The target was a bacterial Rrf2 family transcriptional regulator.

Target sequence: MPVIFSRAGEYAIRGLIEMARHPEQKNWKIQDLAERTNAPAPYLAKTFQTLVRSQMLNSIKGRGGGFSFAVPSKNISLMDIVNIIDVPRLSRSCALGCPECDNSNECPIHEKWGPIRDMIIHTLSKPLDEFTH

Starting nanobody, numbered sequentially along the chain: QVQLQESGGGLVQAGGSLRLSCAASGNPFILPNAGWYRQAPGKEREFVAAIYYNGNTDYADSVKGRFTISRDNAKNTVYLQMNSLKPEDTAVYYCASLFSGYWGQGTQVTVSS

Modelled complex:
Amino acid sequence: MPVIFSRAGEYAIRGLIEMARHPEQKNWKIQDLAERTNAPAPYLAKTFQTLVRSQMLNSIKGRGGGFSFAVPSKNISLMDIVNIIDVPRLSRSCALGCPECDNSNECPIHEKWGPIRDMIIHTLSKPLDEFTH
Amino acid sequence: QVQLQESGGGLVQAGGSLRLSCAASGNPFILPNAGWYRQAPGKEREFVAAIYYNGNTDYADSVKGRFTISRDNAKNTVYLQMNSLKPEDTAVYYCASLFSGYWGQGTQVTVSS
């Protein structure tokens, strides 16, 4: 399978899934999440600040601070995360880099790629909580 | 390139009702996750209500049972029905496209005693 997410998108998804697995813990320190997800703490912190600006997370200030979901995780899809962190390359892009991958663009692999992309998009449209097992 | 325009604000007596609208424009634009926020003078902006891509809704405790968020995808419009208004509801109300960072300009709601 080709790499679907940027490194930032991958770390965001892993961090948010880990948070969703533990609904009993609302506030998460970046160092703890970084250890659990095997992600560089400064990179995860920067990525999570982007999610705060988008209103997906709250940031709690101070030394004992951290991050929490601003909305219930059952109402967040993987696609929502990707749309914040990454330009959505899968929705209309062809694997060959054509500007649009739909029936009007005559992409040479469209017949094979279109259904695969649609399956990927379908999976990404699932709620975050479906991936907590 | 995406624009959100609120309407429906105004002056209303306590106990009254207002319906706010948020029309989204841009080519093409769907408002899959939308929210209403409000900001009273001298206070931080606070969450009011949200409607998500899956149709679920969420409300601040202070407005539950009085406010209802809804969406008309055909009109690309989100609504906030505000009933049983209180003076504490006085604020500028903002529509937001959740997670994508687009905000409207705001509409003033003033609830008199």
């Amino acid at each position: 399978m080709p790499v679907i997410f940027s490194r930032a998108g991958e770390y965001a998804i892993r961090g948010l899934i880990e948070m969703a697995r533990h609904p009993e813990q609302k506030n998460w320190k970046i160092q703890d999440l970084a250890e659990r997800t095997n992600a560089p703490a400064p990179y995860l912190a920067k990525t999570f600040q982007t999610l705060v600006r988008s209103q997906m997370l709250n940031s709690i200030k101070g030394r004992g601070g951290g991050f929490s979901f601003a909305v219930p995780s059952k109402n967040i899809s993987l696609m929502d995360i990707v749309n914040i962190i990454d330009v959505p390359r899968l929705s209309r892009s062809c694997a060959l880099g054509c500007p649009e991958c739909d029936n009007s663009n005559e992409c040479p692999i469209h017949e094979k790629w279109g259904p695969i992309r649609d399956m990927i998009i379908h999976t990404l449209s699932k709620p975050l909580d479906e991936f907590t097992h | 390139q995406v624009q959100l325009q609120e309407s429906g604000g105004g002056l209303v007596q306590a106990g009254g009702s207002l319906r706010l609208s948020c029309a989204a424009s841009g080519n093409p634009f769907i408002l899959p996750n939308a929210g209403w926020y409000r900001q009273a003078p001298g206070k931080e902006r606070e969450f009011v209500a949200a409607i998500y891509y899956n149709g679920n809704t969420d409300y601040a405790d202070s407005v539950k049972g009085r406010f209802t968020i809804s969406r008309d995808n055909a009109k690309n419009t989100v609504y906030l029905q505000m009933n049983s208004l209180k003076p504490e509801d006085t604020a500028v109300y903002y529509c937001a496209s959740l997670f994508s960072g687009y905000w409207g300009q705001g509409t003033q709601v003033t609830v008199s005693s």

Every structure and binding effect described here was computed, not measured.

## Round 1: N33S

Binder N33, in CDR1, hydrogen-bonded to target D80. Against the target, the N33S variant was predicted to perform better than the starting design, and it became the parent sequence. Serine kept the bond, while binder F29 gained contacts with target M79 and I121 and a backbone hydrogen bond to N83. The shorter side chain may have let CDR1 settle closer.

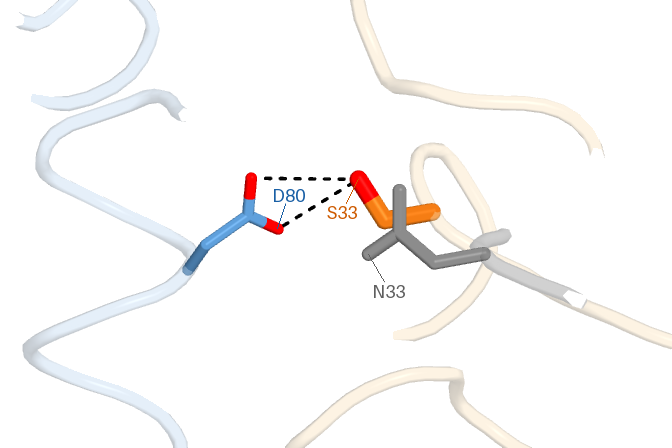
N33S beside target D80, with the old side chain gray, the new one orange and target residues blue. The close-ups each come from a single predicted structure, whose polar contacts are dashed; a bond that most other predictions lack is treated as absent in the text.

## Round 2: F99G

Binder F99, in CDR3, lay against target M56, V71, D80 and I84. Carrying F99G, the binder was predicted to bind far worse than the parent sequence, and no reliable complex emerged. Removing the ring probably left this largely hydrophobic patch uncovered.

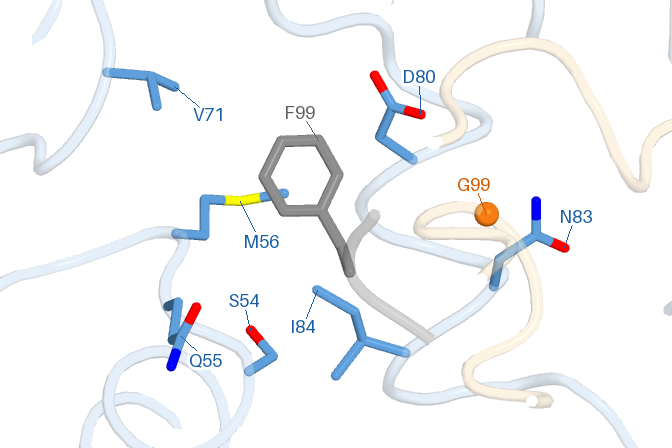
F99G laid onto the parent's pose, near target M56, V71, D80 and I84.

## Round 3: F99S

The same binder phenylalanine was replaced by serine. With F99S in place, modelled binding was far weaker than for the parent sequence, again without a dependable pose. Serine makes the backbone less flexible than glycine does, so the lost nonpolar bulk was the likelier problem in both rounds.

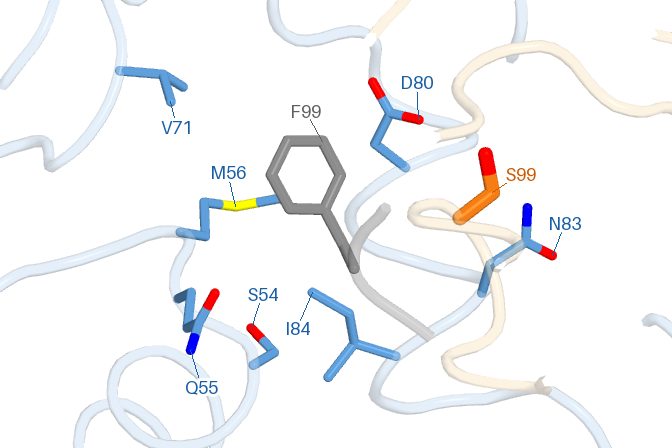
F99S laid onto the parent's pose, near target M56, V71, D80 and I84.

## Round 4: I30V

Binder I30, in CDR1, only grazed target N83. I30V was predicted to be neutral for binding and was not kept. Valine made the same faint contact, suggesting that the extra methyl group contributed little here.

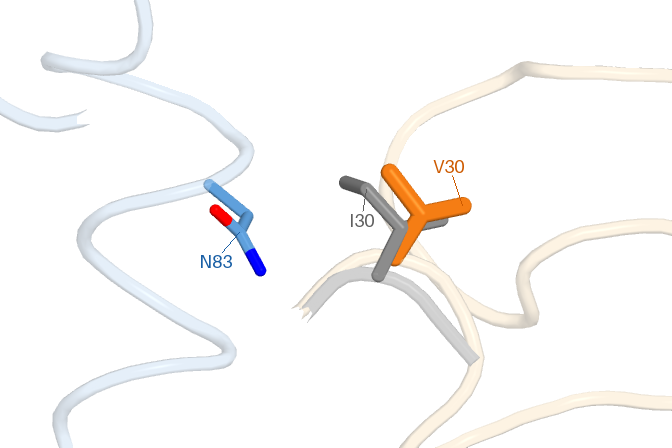
I30V beside target N83.

## Round 5: I30Y+Y52F+Y53I

Binder I30 brushed target N83. In CDR2, Y52 rested on target N75, while Y53 touched N75, I76, S77 and P127 and hydrogen-bonded to the K74 backbone. The triple variant was predicted to perform worse than the parent sequence.

Binder Y30 reached target I121, F52 stayed on N75, and I53 touched S77 and S125. The bond to target K74 disappeared, as did binder F29's bond to N83. Those losses may have mattered, but no single substitution could be blamed.

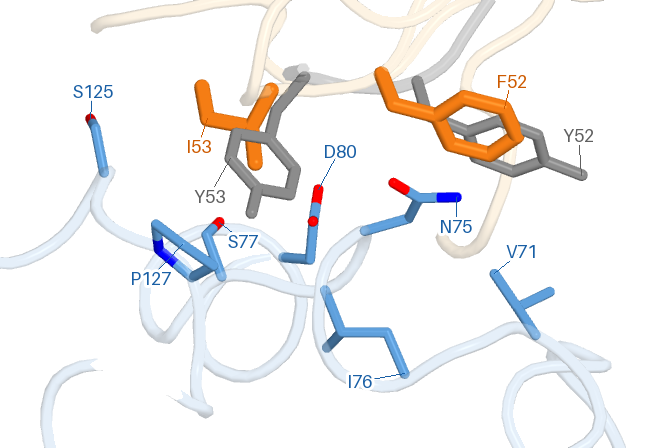
Y53I and Y52F among target V71, N75, S77, S125 and P127.

## Round 6: I30T+S33Y+Y102R

Binder S33 hydrogen-bonded to target D80, while I30 and CDR3 residue Y102 lightly touched target N83 and V87, respectively. Carrying all three substitutions, the binder was expected to bind far worse than the parent sequence and could not be placed reliably. A bulky tyrosine crowding target D80 was one plausible cause, though untested alone.

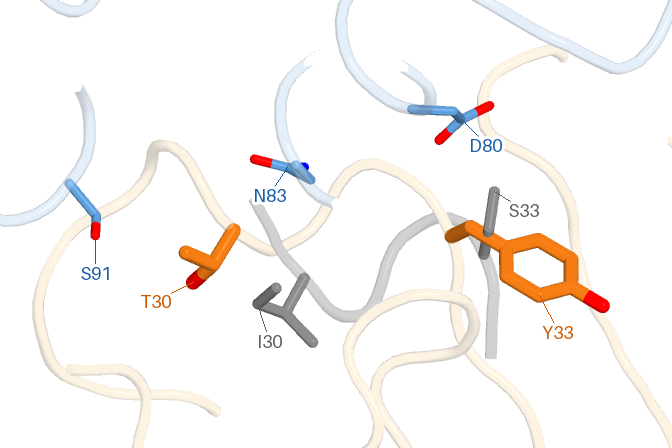
I30T and S33Y near target D80, N83 and S91.

## Round 7: Y52F+N54V+S100L

Binder Y52 rested on target N75, CDR2 residue N54 hydrogen-bonded to N75 and the K74 backbone, and CDR3 residue S100 touched N83. With these substitutions, computed binding was far stronger than for the parent sequence, and the variant took its place.

The pose shifted. Binder F52 contacted target V71 and N75, V54 lay against N75, S77 and P127, and L100 reached I84 as well as N83. Binder Y53 gained target M79 and S125, and binder N56 took over the bond to K74, while F29 lost its contacts with M79, N83 and I121. Greater burial of nonpolar surface probably outweighed the lost hydrogen bonds, although the credit belonged to the set as a whole.

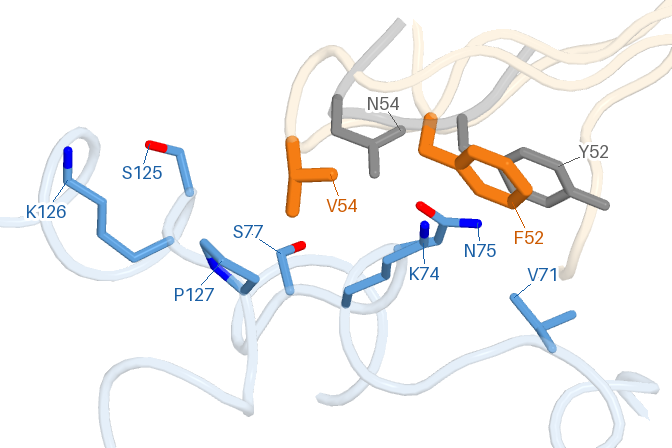
N54V and Y52F near target V71, K74, N75, S77 and P127.

## Round 8: P28V+F52N+Y53H

Binder P28, in CDR1, had no consistent target contact. F52 covered target V71 and N75, and Y53 touched M79 and S125. The combination was predicted to be strongly detrimental, and it yielded no trustworthy pose. Two smaller, more polar side chains may have undone CDR2's packing, though losing the proline could also have contributed.

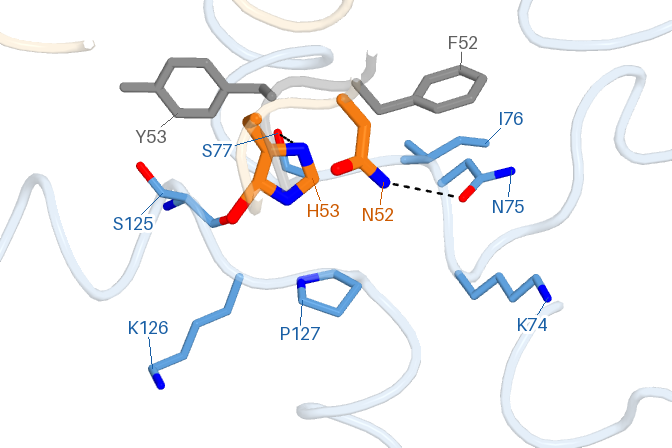
Y53H and F52N near target N75, I76, S77 and S125.

## Round 9: P28V+L98F+L100I

Binder P28 made no lasting contact, CDR3 residue L98 skimmed target S54 and Q55, and L100 sat against N83 and I84. This variant was predicted to perform far worse than the parent sequence.

Binder V28 grazed target S91, F98 held no steady contact, and I100 kept the leucine's partners. Binder F29 even gained target M79, L90 and I121. The contacts did not explain the size of the drop.

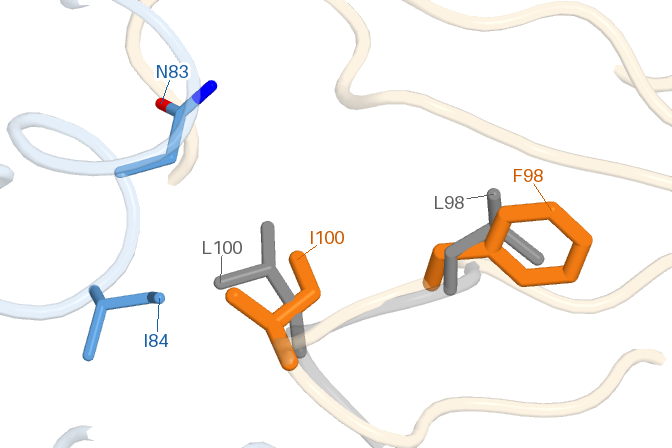
L100I and L98F with target N83 and I84.

## Round 10: S33R

Binder S33 supplied a hydrogen bond to target D80. Carrying S33R, the binder was predicted to bind far worse than the parent sequence. Arginine lost the bond and made only glancing contact with the aspartate. Despite the complementary charge, it was probably too long for the space, consistent with serine's earlier advantage over asparagine.

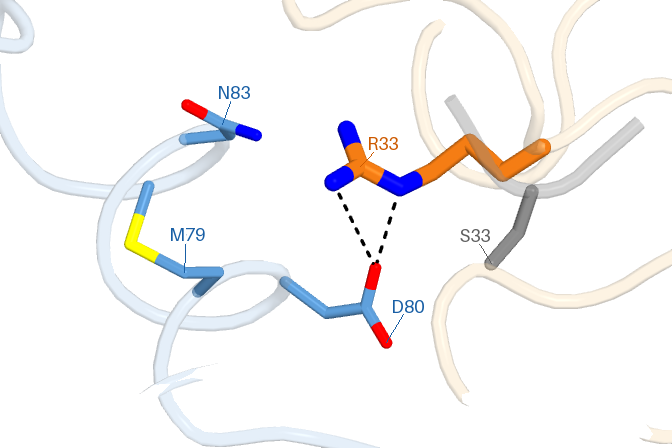
S33R near target M79, D80 and N83.

## Round 11: P28I

Binder P28 had no persistent partner on the target. With P28I in place, modelled binding was weaker than for the parent sequence. Isoleucine found no partner either, although binder F29 gained target I121. The contacts offered no explanation, but proline's rigid backbone may have helped shape CDR1, which would also fit both variants containing P28V.

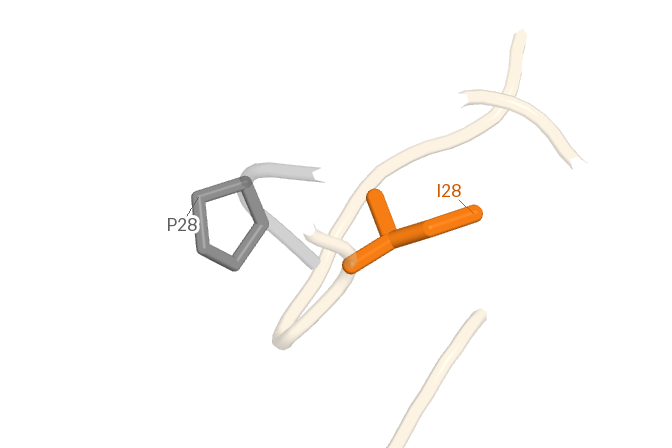
P28I with the old binder laid onto the new pose and no target residue close enough to draw.

## Round 12: V54S

Binder V54 lay against target N75, S77 and P127. V54S was predicted to be detrimental to binding. Serine retained only the P127 contact, and binder F29 picked up target I121. The smaller, polar side chain probably filled this site less well.

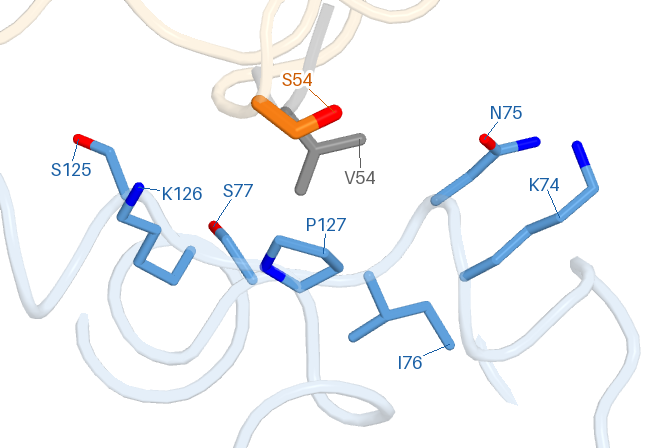
V54S near target N75, S77 and P127.

## Round 13: F52V

Binder F52 spanned target V71 and N75. The F52V variant was predicted to perform far worse than the parent sequence. Valine reached only N75, the pose moved, and binder V54 lost its own contact with N75. Hydrophobicity alone seemed insufficient, and the ring probably helped position CDR2.

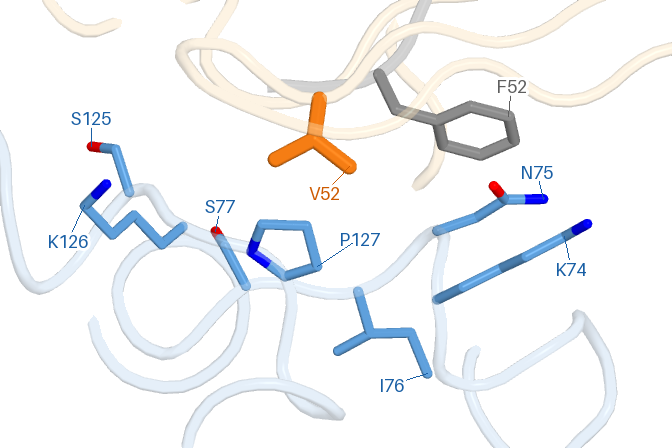
F52V near target K74, N75, I76 and S77.

## Round 14: F52W

The binder phenylalanine on target V71 and N75 was next changed to tryptophan. Carrying F52W, the binder was expected to bind much like the parent sequence, which was retained. Tryptophan kept both contacts, suggesting that the site accepted a larger aromatic ring without rewarding it.

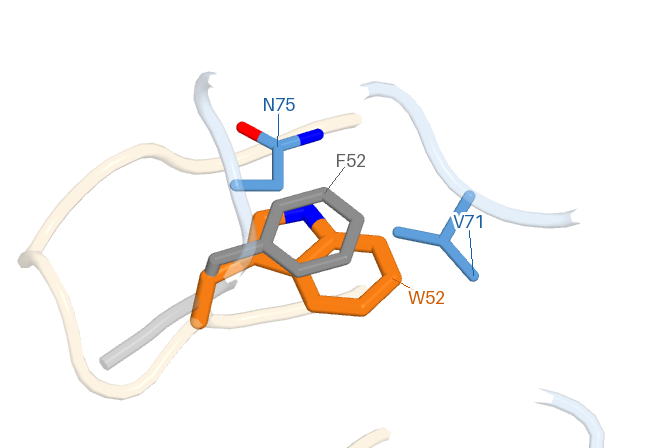
F52W beside target V71 and N75.

## Round 15: Y53I

Binder Y53 rested against target M79 and S125. With Y53I in place, computed binding was stronger than for the parent sequence, and the substitution was carried forward.

Isoleucine kept both contacts and added target S77. In CDR1, binder F29 gained target L90 and I121, and I30 gained M79. The compact side chain may have let both loops approach more closely. Y53I had also been part of round 5's predicted setback, but with different accompanying substitutions and before the pose shifted, when the tyrosine still bonded to target K74.

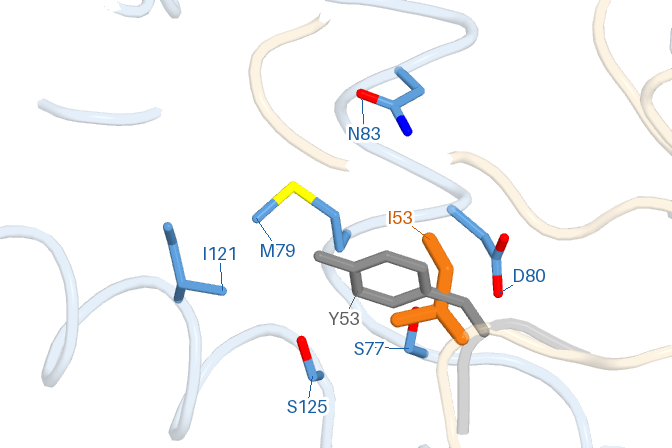
Y53I near target S77, M79, I121 and S125.

## Round 16: N27E+F29Y+F99Y

Binder N27, in CDR1, brushed target R92 and E100. F29 contacted target M79, L90, S91, R117 and I121, and F99 contacted Q55, M56, V71, D80 and I84. Together the substitutions were predicted to be neutral, and they were not adopted.

Binder E27 only grazed target R92. Y29 kept R117 and I121 and hydrogen-bonded to D118, but lost its other partners, while Y99 kept all but Q55. The new bond may have offset the reduced packing.

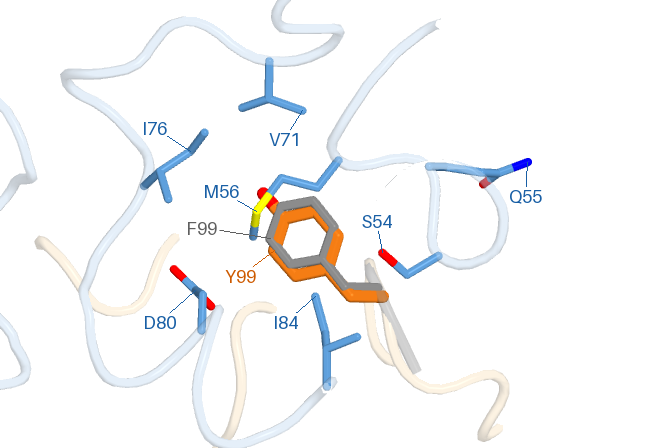
F99Y among target Q55, M56, V71, D80 and I84.

## Round 17: V54I

Binder V54 still sat against target N75, S77 and P127. The V54I variant was predicted to perform worse than the parent sequence. Isoleucine kept those contacts and added target K126, but binder N56 lost its hydrogen bond to the K74 backbone. The extra methyl group may have nudged the loop away, so valine appeared to fit better than either a smaller or a larger residue.

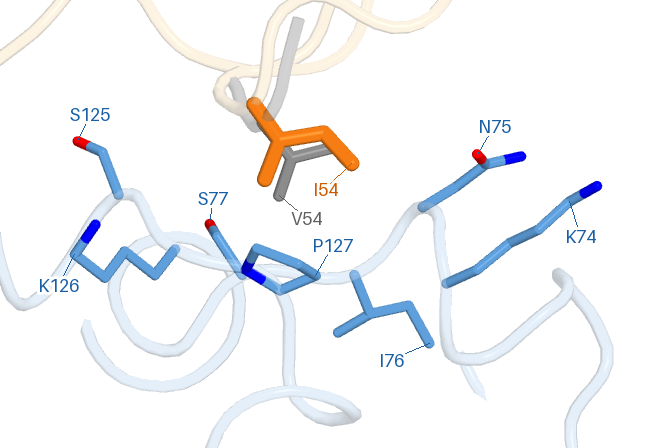
V54I near target K74, N75, S77, K126 and P127.

## The resulting design

The best design carried N33S+Y52F+Y53I+N54V+S100L. It was predicted to bind far better than the starting nanobody, with a confidently modelled interface.

Final sequence: QVQLQESGGGLVQAGGSLRLSCAASGNPFILPSAGWYRQAPGKEREFVAAIFIVGNTDYADSVKGRFTISRDNAKNTVYLQMNSLKPEDTAVYYCASLFLGYWGQGTQVTVSS

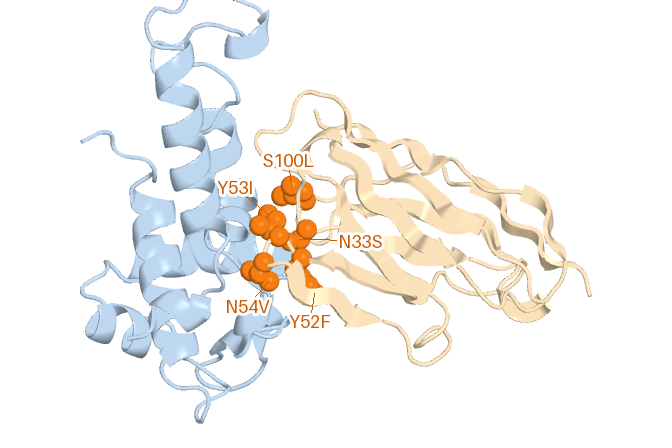
The final complex, with the target pale blue, the binder pale orange and side chains that differ from the start as orange spheres.

## What the predictions favored

The predictions favored aromatic rings at binder position 99, over target Q55, M56, V71, D80 and I84, and at position 52, over V71 and N75. Phenylalanine suited both. Tryptophan was tolerated at 52, as was tyrosine at 99 within a combination.

Compact branched side chains were preferred at the tip of CDR2, with binder I53 against target S77, M79 and S125, and V54 against N75, S77 and P127. Binder L100, introduced only as part of a set, covered target N83 and I84. Binder F29 and I30 packed around target M79 and I121, although extra F29 contacts did not by themselves signal better predicted binding.

The favored polar contacts were a small serine at binder position 33 bonding to target D80, and binder N56 bonding to target N75 and the K74 backbone. Binder P28, whose backbone bonded to target R92 in the final model, was best left alone. The predictions argued against small side chains at binder positions 52 and 99, bulky ones at 33, and either shrinking or enlarging the valine at 54.